Designing an antibody against UPF0235 protein A2V83_08470

Our starting design is an antibody Fv that sits across a short loop and the neighbouring strands of a bacterial target, UPF0235 protein A2V83_08470. Every structure and binding effect described here is inferred by computation, not observed by experiment.

Target sequence: MTDEGGFLRETREGVLLTVHVQPRASRDEIAGLHGDALKIRLKALPASGEANAALLRFLSKRLKTPLAAISMRSGASSRRKTVLVLGIKPEEVRARLQGSSSVNG

Starting design: VH: QVQLQQPGAELVQPGTSVRLSCKASGYDITKFFMHWVKQRPGQGLEWIGEILAEEGKLNYNEKFKTKATLTVDKSSSTAYMQLSSLTSEDSAVYYCTRSIRGPSGFDYWGQGTLVTVSA VL: DIQMTQSPASLSASVGETVTITCRASGNIYDFLAWYQQKQGKSPQLLVYNANKLADGVPSRFSGSESGTQYSLKINSLQPEDFGSYYCQHWLEAPLTFGSGTKLELK

This is the structural model for those sequences.
């Protein structure tokens, strides 16, 4: 039985996500797991600033969380990154990540 | 000009309760966490708990969960901590201090209230 | 609960020296760490947050760093106003536990 919660850690005010970013993808999407990290494909180019900004915007949209509440904690120049998302519980993160796409209002 | 104002001292008897006040100015007290910190003379700092009034959030250090009760009165812009069943172990300086949302630090501190529980 | 082991408990130094104070966390706290300075008879003041970010108004001779679960506060070229007590504190989860403190005294 794989540990589907390995990329999530609850913190005082939110969750900490461990992600593996694959840039130059055909679309922005969640692509399962890469080890204990959540695998995320992004269209953005691999330049660290561009891909990092795209990651935070993708998570903001997917988790319905303001961009101001999302911050990168480690891995700015690495494919493996740690991102803090405030104001959300692990259960809610799992529910929102299970959907194939978010609906824009 | 954020300020947190606390009375300088309280002299209290064992077995009684005391309510410590922390008056906030320069910001909306309900939109930031208010924390309380204990420091016995010549010793280190202990986190007691936090309150965020806007969302009704309370978190206590388990060590203090039956000792301390945190409240906020929005109309007077004042945070309170009530300490119950006082003993000599409760003699200390008690600080109120503020934080923003997320992991950060305590950016503003009161001057502290010295509580002395008479023997 | 996450414990913070701070060392040394006390340190004597002269103006102009460089000193380093350390804290070790009992588990992974990432960059969720703050450092405080407390001068005798005064409230603590925030020096560093998020492990290595200087609070507003803090001189650049202060710096924070991390390696694994070990966190360091470095003070370059000590000034007379730097003597006092220093505390680390983790911010991962409640309780927000402080280290035991380091008293920095003038030699």

Numbering runs sequentially along each chain. Antibody residues carry VH or VL, and all others belong to the target.

On the loop, Arg12 forms a salt bridge with VH Glu50, rests against VL Trp91 and VL Leu96, and makes a backbone hydrogen bond with VL Leu92. Glu13 meets VH Phe33 and VH Arg101. On the strands, VL Phe32 covers Leu16, Arg73 and Leu84, while VL Asp31 and VL Asn50 make polar contacts with Arg73. Each variant is compared with the parent sequence, meaning the best design so far.

VH Glu50 pairs with Arg12, and VH Ser99 grazes it. Do VH p.Glu50Thr and VH p.Ser99Gly together improve recognition of the target? No, predicted recognition worsens sharply, and no reliable pose emerges. Threonine is too short and lacks the charge to replace the salt bridge, a likely cause, although the glycine may contribute.

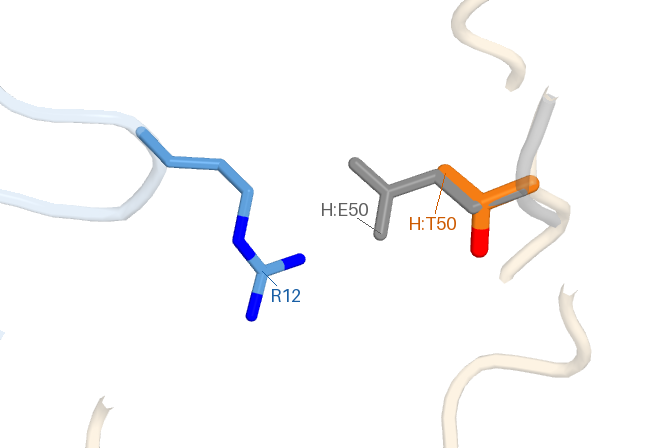
VH p.Glu50Thr is overlaid on the parent's pose near Arg12, with the old side chain gray, the new one orange and the target blue. These views use one predicted model apiece and draw its polar contacts as dashes; the description keeps to bonds found in a majority of the models.

VH Ile100 only brushes Arg12. VH p.Ile100Lys: keep or toss, binding-wise? Keep; predicted binding improves, and this becomes the parent sequence. The lysine lightly touches Glu13. A positive charge near that acid may help, but so faint a contact explains little.

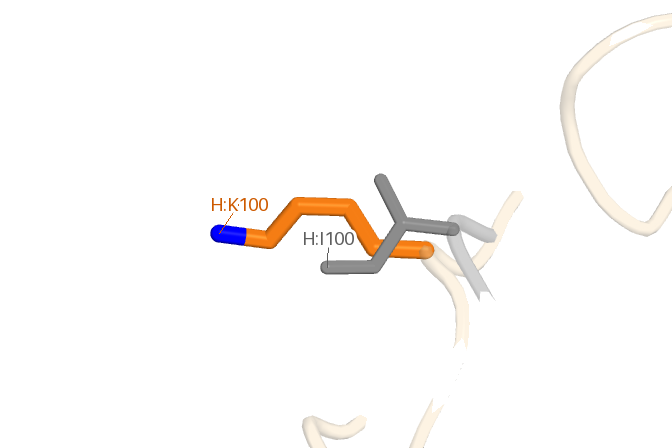
VH p.Ile100Lys is shown with no target residue close enough to draw.

VH Pro103 lies against Arg73 and Leu84, while VH Ser104 has no lasting contact. Can you tell me whether VH p.Pro103Met with VH p.Ser104Ala gains or loses affinity? It gains a great deal of predicted affinity, and both mutations join the parent sequence. The methionine just grazes Arg12 and Glu13 and the alanine makes no steady contact, but the VH Gly102 backbone now hydrogen-bonds to Arg73. Removing the rigid proline may let CDR-H3 settle differently, though we cannot credit either mutation alone.

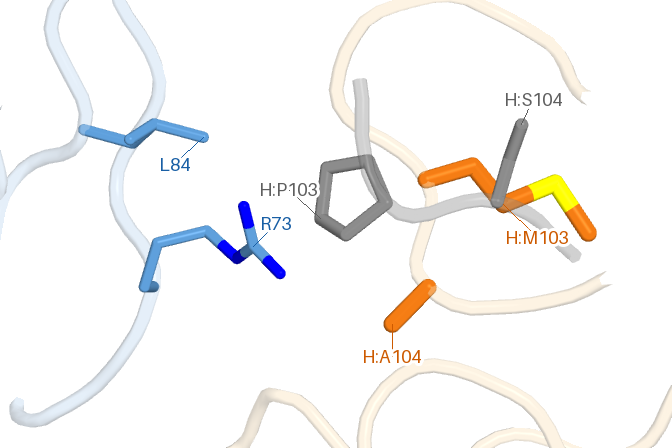
VH p.Pro103Met and VH p.Ser104Ala are shown with Arg73 and Leu84.

VL Trp91 presses against Arg12. May I ask whether VL p.Trp91Leu binds less or more avidly than the parent sequence? Far less avidly, the prediction says. Leucine hardly reaches Arg12. VH Lys57 gains a hydrogen bond to the Arg12 backbone, but VL Asp31 lets go of Arg73, and VL Phe32 of Thr11. A broad aromatic ring probably supports arginine's flat, charged end in a way leucine cannot.

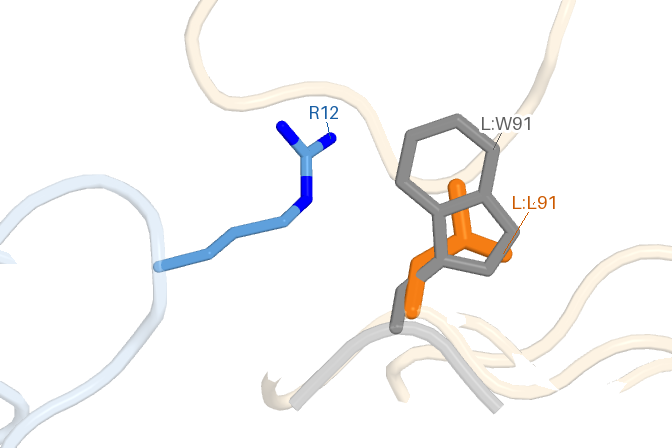
VL p.Trp91Leu is shown beside Arg12.

VL Asp31 lies against Arg73 and forms a salt bridge with it. Does VL p.Asp31Tyr confer improved recognition? No, computed recognition is much worse, and the model finds no dependable pose. Tyrosine can stack on arginine, but here it presumably cannot make up for the lost negative charge.

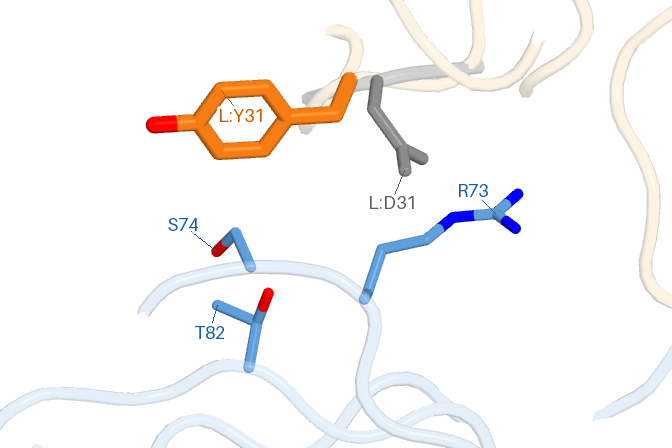
VL p.Asp31Tyr is shown with Arg73, Ser74 and Thr82.

VH Glu55 has no steady partner, while VL Trp91 supports Arg12. VH p.Glu55Leu with VL p.Trp91Leu: keep or toss? Toss; predicted binding worsens. VL Leu91 makes a backbone hydrogen bond to Arg12, VH Lys57 bonds to that arginine's backbone, and VH Met103 settles against Thr11 and Arg12. Packing loosens at VL Asp31 and VL Phe32. The loss is milder than with VL p.Trp91Leu alone, but VH Leu55 makes no lasting contact that would explain why.

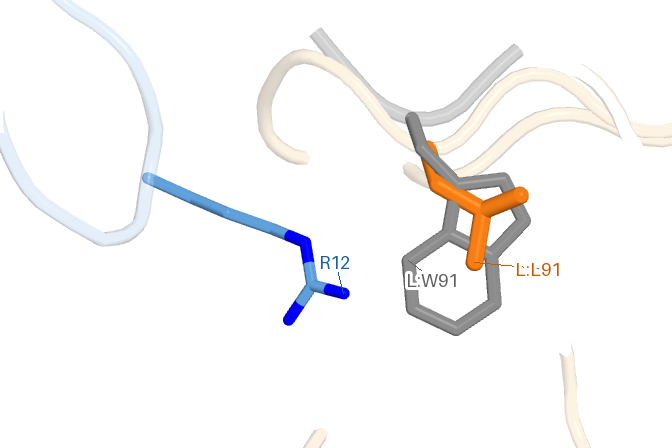
VL p.Trp91Leu is shown with Arg12 in the variant that also carries VH p.Glu55Leu.

VH Phe32 makes no steady contact, unlike VL Trp91 on Arg12. Would you say that VH p.Phe32Tyr with VL p.Trp91Leu gains or loses affinity? It loses heavily in predicted affinity. The tyrosine finds no partner and the leucine only skims Arg12. New contacts from VH Lys57 to Arg12 and from VL Leu92 to Thr11 apparently cannot replace the ring.

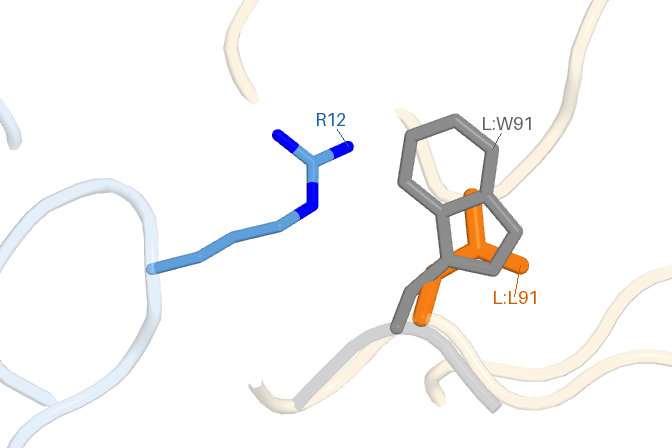
VL p.Trp91Leu is shown with Arg12 in the variant that also carries VH p.Phe32Tyr.

Return to VL Asp31, the acid paired with Arg73. Does VL p.Asp31Ile bind less or more avidly than the parent sequence? Far less avidly in the model, with no trustworthy pose. Aromatic and aliphatic replacements fare alike, which suggests that this position needs charge more than hydrophobic bulk.

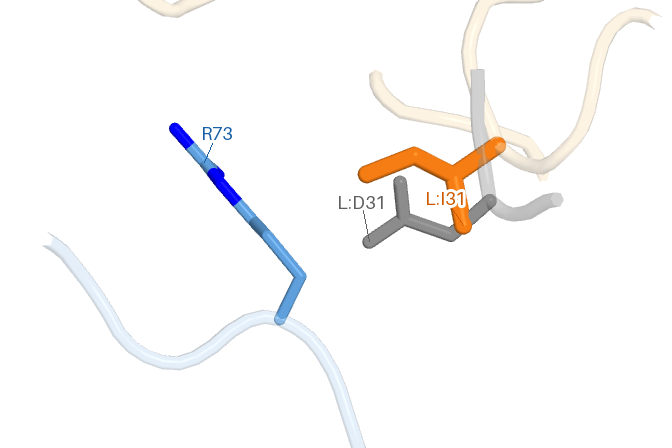
VL p.Asp31Ile is shown beside Arg73.

VL Ala94 has no stable contact, whereas nearby VL Trp91 leans on Arg12. Do VL p.Trp91Leu and VL p.Ala94Lys together improve recognition? No, predicted recognition falls steeply. The lysine engages nothing steadily, the leucine scarcely touches Arg12, and VH Lys57 again bonds to the Arg12 backbone. The Arg73 salt bridge survives here, so the missing tryptophan itself seems the common cause.

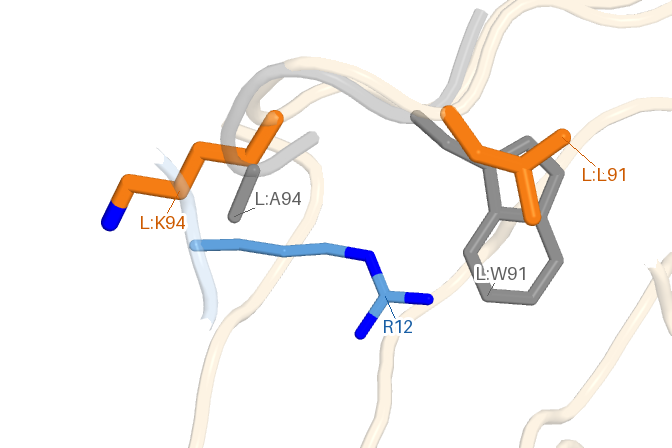
VL p.Trp91Leu and VL p.Ala94Lys are shown with Arg12.

VL Asn50 hydrogen-bonds to Arg73, and VL Glu93 brushes Arg9 and Arg12. VL p.Asn50His with VL p.Glu93Trp: keep or toss? Toss; computed binding is much worse. Histidine keeps the hydrogen bond and packs against Arg73, and tryptophan rests on Arg9. However, Arg73 loses its bond to VH Gly102 and its packing with VL Asp31. Crowding at Arg73 or the removal of an acid near arginines could be responsible.

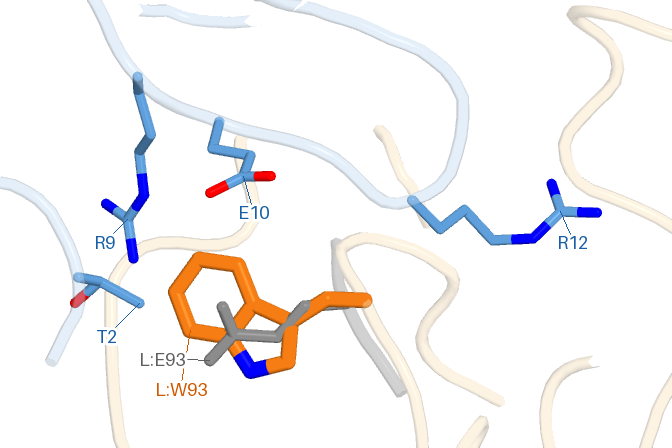
VL p.Glu93Trp is shown with Thr2, Arg9, Glu10 and Arg12.

VH Arg101 by now only grazes Glu13 and Leu86, while VL Leu92 lies on Arg9 and bonds to Arg12, backbone to backbone. Can you tell me whether VH p.Arg101Pro with VL p.Leu92Ile gains or loses affinity? Neither; predicted affinity is about the same, so the parent sequence stays. Proline makes the same light contacts, and isoleucine keeps leucine's while adding Thr11. A backbone bond can plausibly survive such a conservative swap.

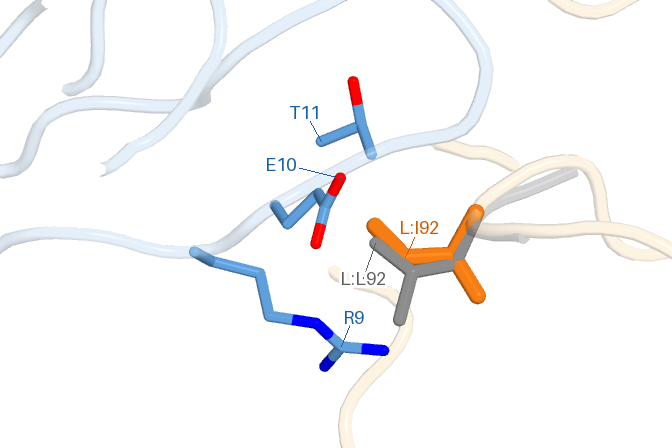
VL p.Leu92Ile is shown with Arg9, Glu10 and Thr11.

VH Met103 skims Arg12 and Glu13, and VL Leu96 sits against Arg12. May I ask whether VH p.Met103Gly with VL p.Leu96Ser binds less or more avidly? Much less avidly, by prediction. Glycine only brushes Glu13, and serine loses hold of Arg12. VL Phe32 leaves Thr11, while VL Leu92 and VH Lys57 pick up contacts on the target loop. Shrinking both side chains probably leaves Arg12 poorly enclosed, but we cannot divide the blame.

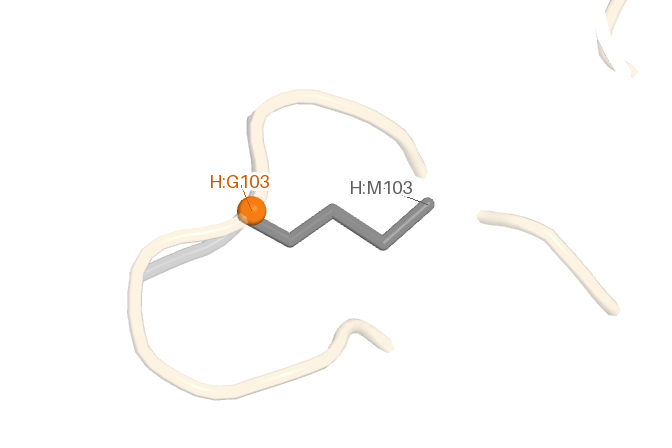
VH p.Met103Gly is shown with no target residue near enough to draw.

VL Phe32 spreads over Thr11, Leu16, Arg73 and Leu84. Does VL p.Phe32Lys confer improved recognition? No, modelled recognition drops sharply, and no convincing pose remains. Lysine likely gives up the ring's hydrophobic cover of the leucines while bringing a positive charge close to Arg73.

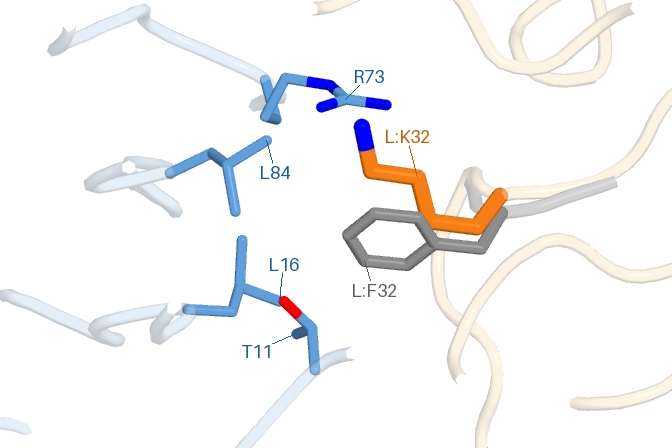
VL p.Phe32Lys is overlaid on the parent's pose with Thr11, Leu16, Arg73 and Leu84.

VH Ser99 makes only glancing contact with Arg12. VH p.Ser99Ala: keep or toss? Either; predicted binding is essentially unaffected, and the parent sequence is retained. Alanine has no steady contact, so the serine hydroxyl seems dispensable.

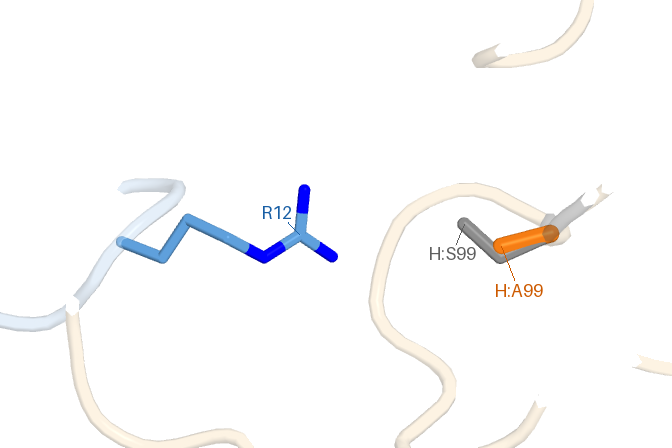
VH p.Ser99Ala is shown near Arg12.

VH Glu50 packs against Arg12 and pairs with its charge. Would you expect VH p.Glu50Gln to gain or lose affinity? It loses a great deal of predicted affinity. The antibody adopts a different pose, with the glutamine touching the target's Val103 and hydrogen-bonding to its backbone. Glutamine has nearly glutamate's shape, so the charge appears to be what anchors Arg12, consistent with the earlier threonine variant.

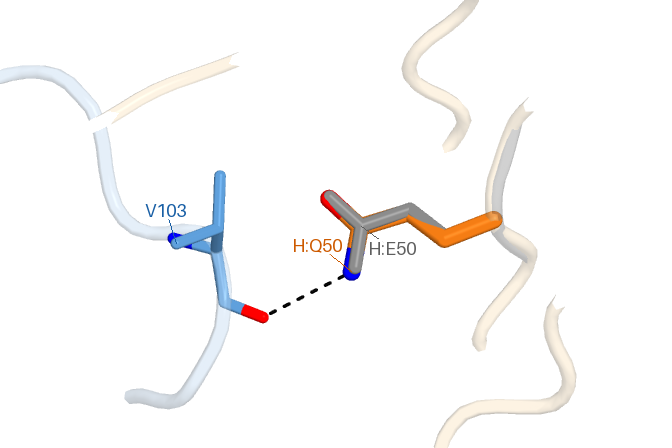
VH p.Glu50Gln is shown with the target's Val103, the parent antibody being overlaid on the new pose.

The VH Gly102 backbone bonds to Glu13 and Arg73, and VL Glu93 lightly touches Arg9 and Arg12. Does VH p.Gly102Ser with VL p.Glu93Arg bind less or more avidly than the parent sequence? Less avidly, according to the model. Serine preserves those bonds and adds contact with Leu86. Arginine bonds to the Glu10 backbone and lies along Glu10 and Thr11, but VL Phe32 slips off Leu84. Both variants that remove VL Glu93 fare worse, hinting that an acid suits this spot, though neither tests it alone.

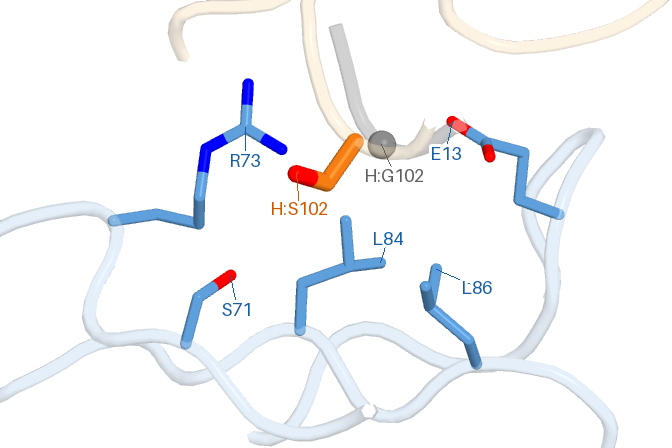
VH p.Gly102Ser is shown with Glu13, Ser71, Arg73, Leu84 and Leu86.

VL Leu92 touches Arg9 and bonds to the Arg12 backbone, while VL Leu96 flanks Arg12. Do VL p.Leu92Val and VL p.Leu96Arg together improve recognition? No, predicted recognition is far worse, and the pose becomes uncertain. An arginine placed against Arg12 may repel it, although the shorter valine could also matter.

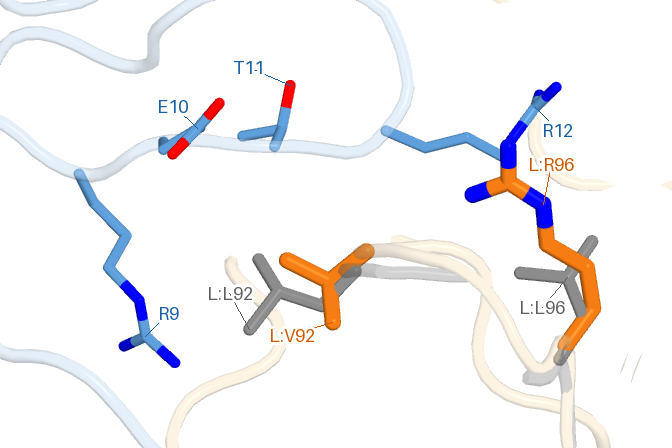
VL p.Leu92Val and VL p.Leu96Arg are overlaid on the parent's pose with Arg9, Glu10, Thr11 and Arg12.

VH Phe33 rests on Glu13, which VH Lys100 just brushes. VH p.Phe33Tyr with VH p.Lys100Ile: keep or toss? Either; computed binding hardly changes, so the parent sequence stands. Tyrosine still rests on Glu13, and isoleucine has no steady contact. The lysine's earlier benefit may have faded in the altered loop, or the tyrosine may offset its removal.

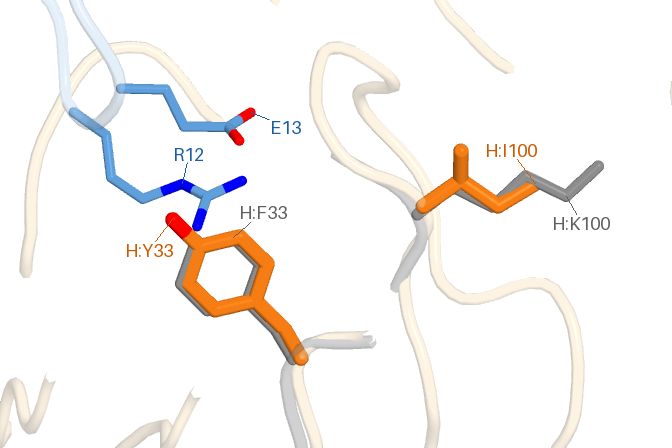
VH p.Phe33Tyr and VH p.Lys100Ile are shown with Arg12 and Glu13.

The best design overall carries VH p.Ile100Lys, VH p.Pro103Met and VH p.Ser104Ala, all in CDR-H3. It is predicted to bind far better than the starting design, and its interface is modelled with confidence.

Final design: VH: QVQLQQPGAELVQPGTSVRLSCKASGYDITKFFMHWVKQRPGQGLEWIGEILAEEGKLNYNEKFKTKATLTVDKSSSTAYMQLSSLTSEDSAVYYCTRSKRGMAGFDYWGQGTLVTVSA VL: DIQMTQSPASLSASVGETVTITCRASGNIYDFLAWYQQKQGKSPQLLVYNANKLADGVPSRFSGSESGTQYSLKINSLQPEDFGSYYCQHWLEAPLTFGSGTKLELK

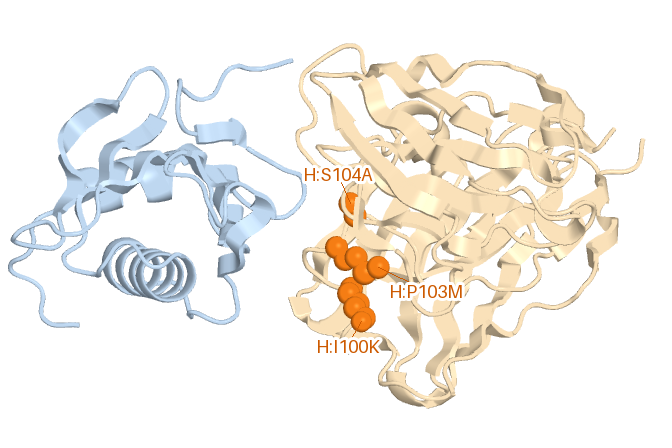
The final complex has the target in pale blue, the antibody in pale orange and the changed side chains as orange spheres.

So what does this target want? The predictions favor an acid and close packing for both Arg12 and Arg73. For Arg12, that means glutamate at VH 50, tryptophan at VL 91 and probably a nonpolar residue such as leucine at VL 96, with the VL 92 backbone bond intact. For Arg73, it means aspartate at VL 31, supported by hydrogen bonds from VL Asn50 and the VH Gly102 backbone. Phenylalanine at VL 32 covers the hydrophobic patch of Leu16 and Leu84, and an aromatic ring at VH 33 suits Glu13.

The gains come from CDR-H3 residues that touch the target only lightly, with methionine and alanine favored as a pair at VH 103 and 104. The predictions argue against neutralizing VH Glu50 or VL Asp31, shrinking the side chains around Arg12, or placing positive charge against either arginine. They also warn against trusting a new contact for its own sake, since several variants add contacts and still lose predicted affinity.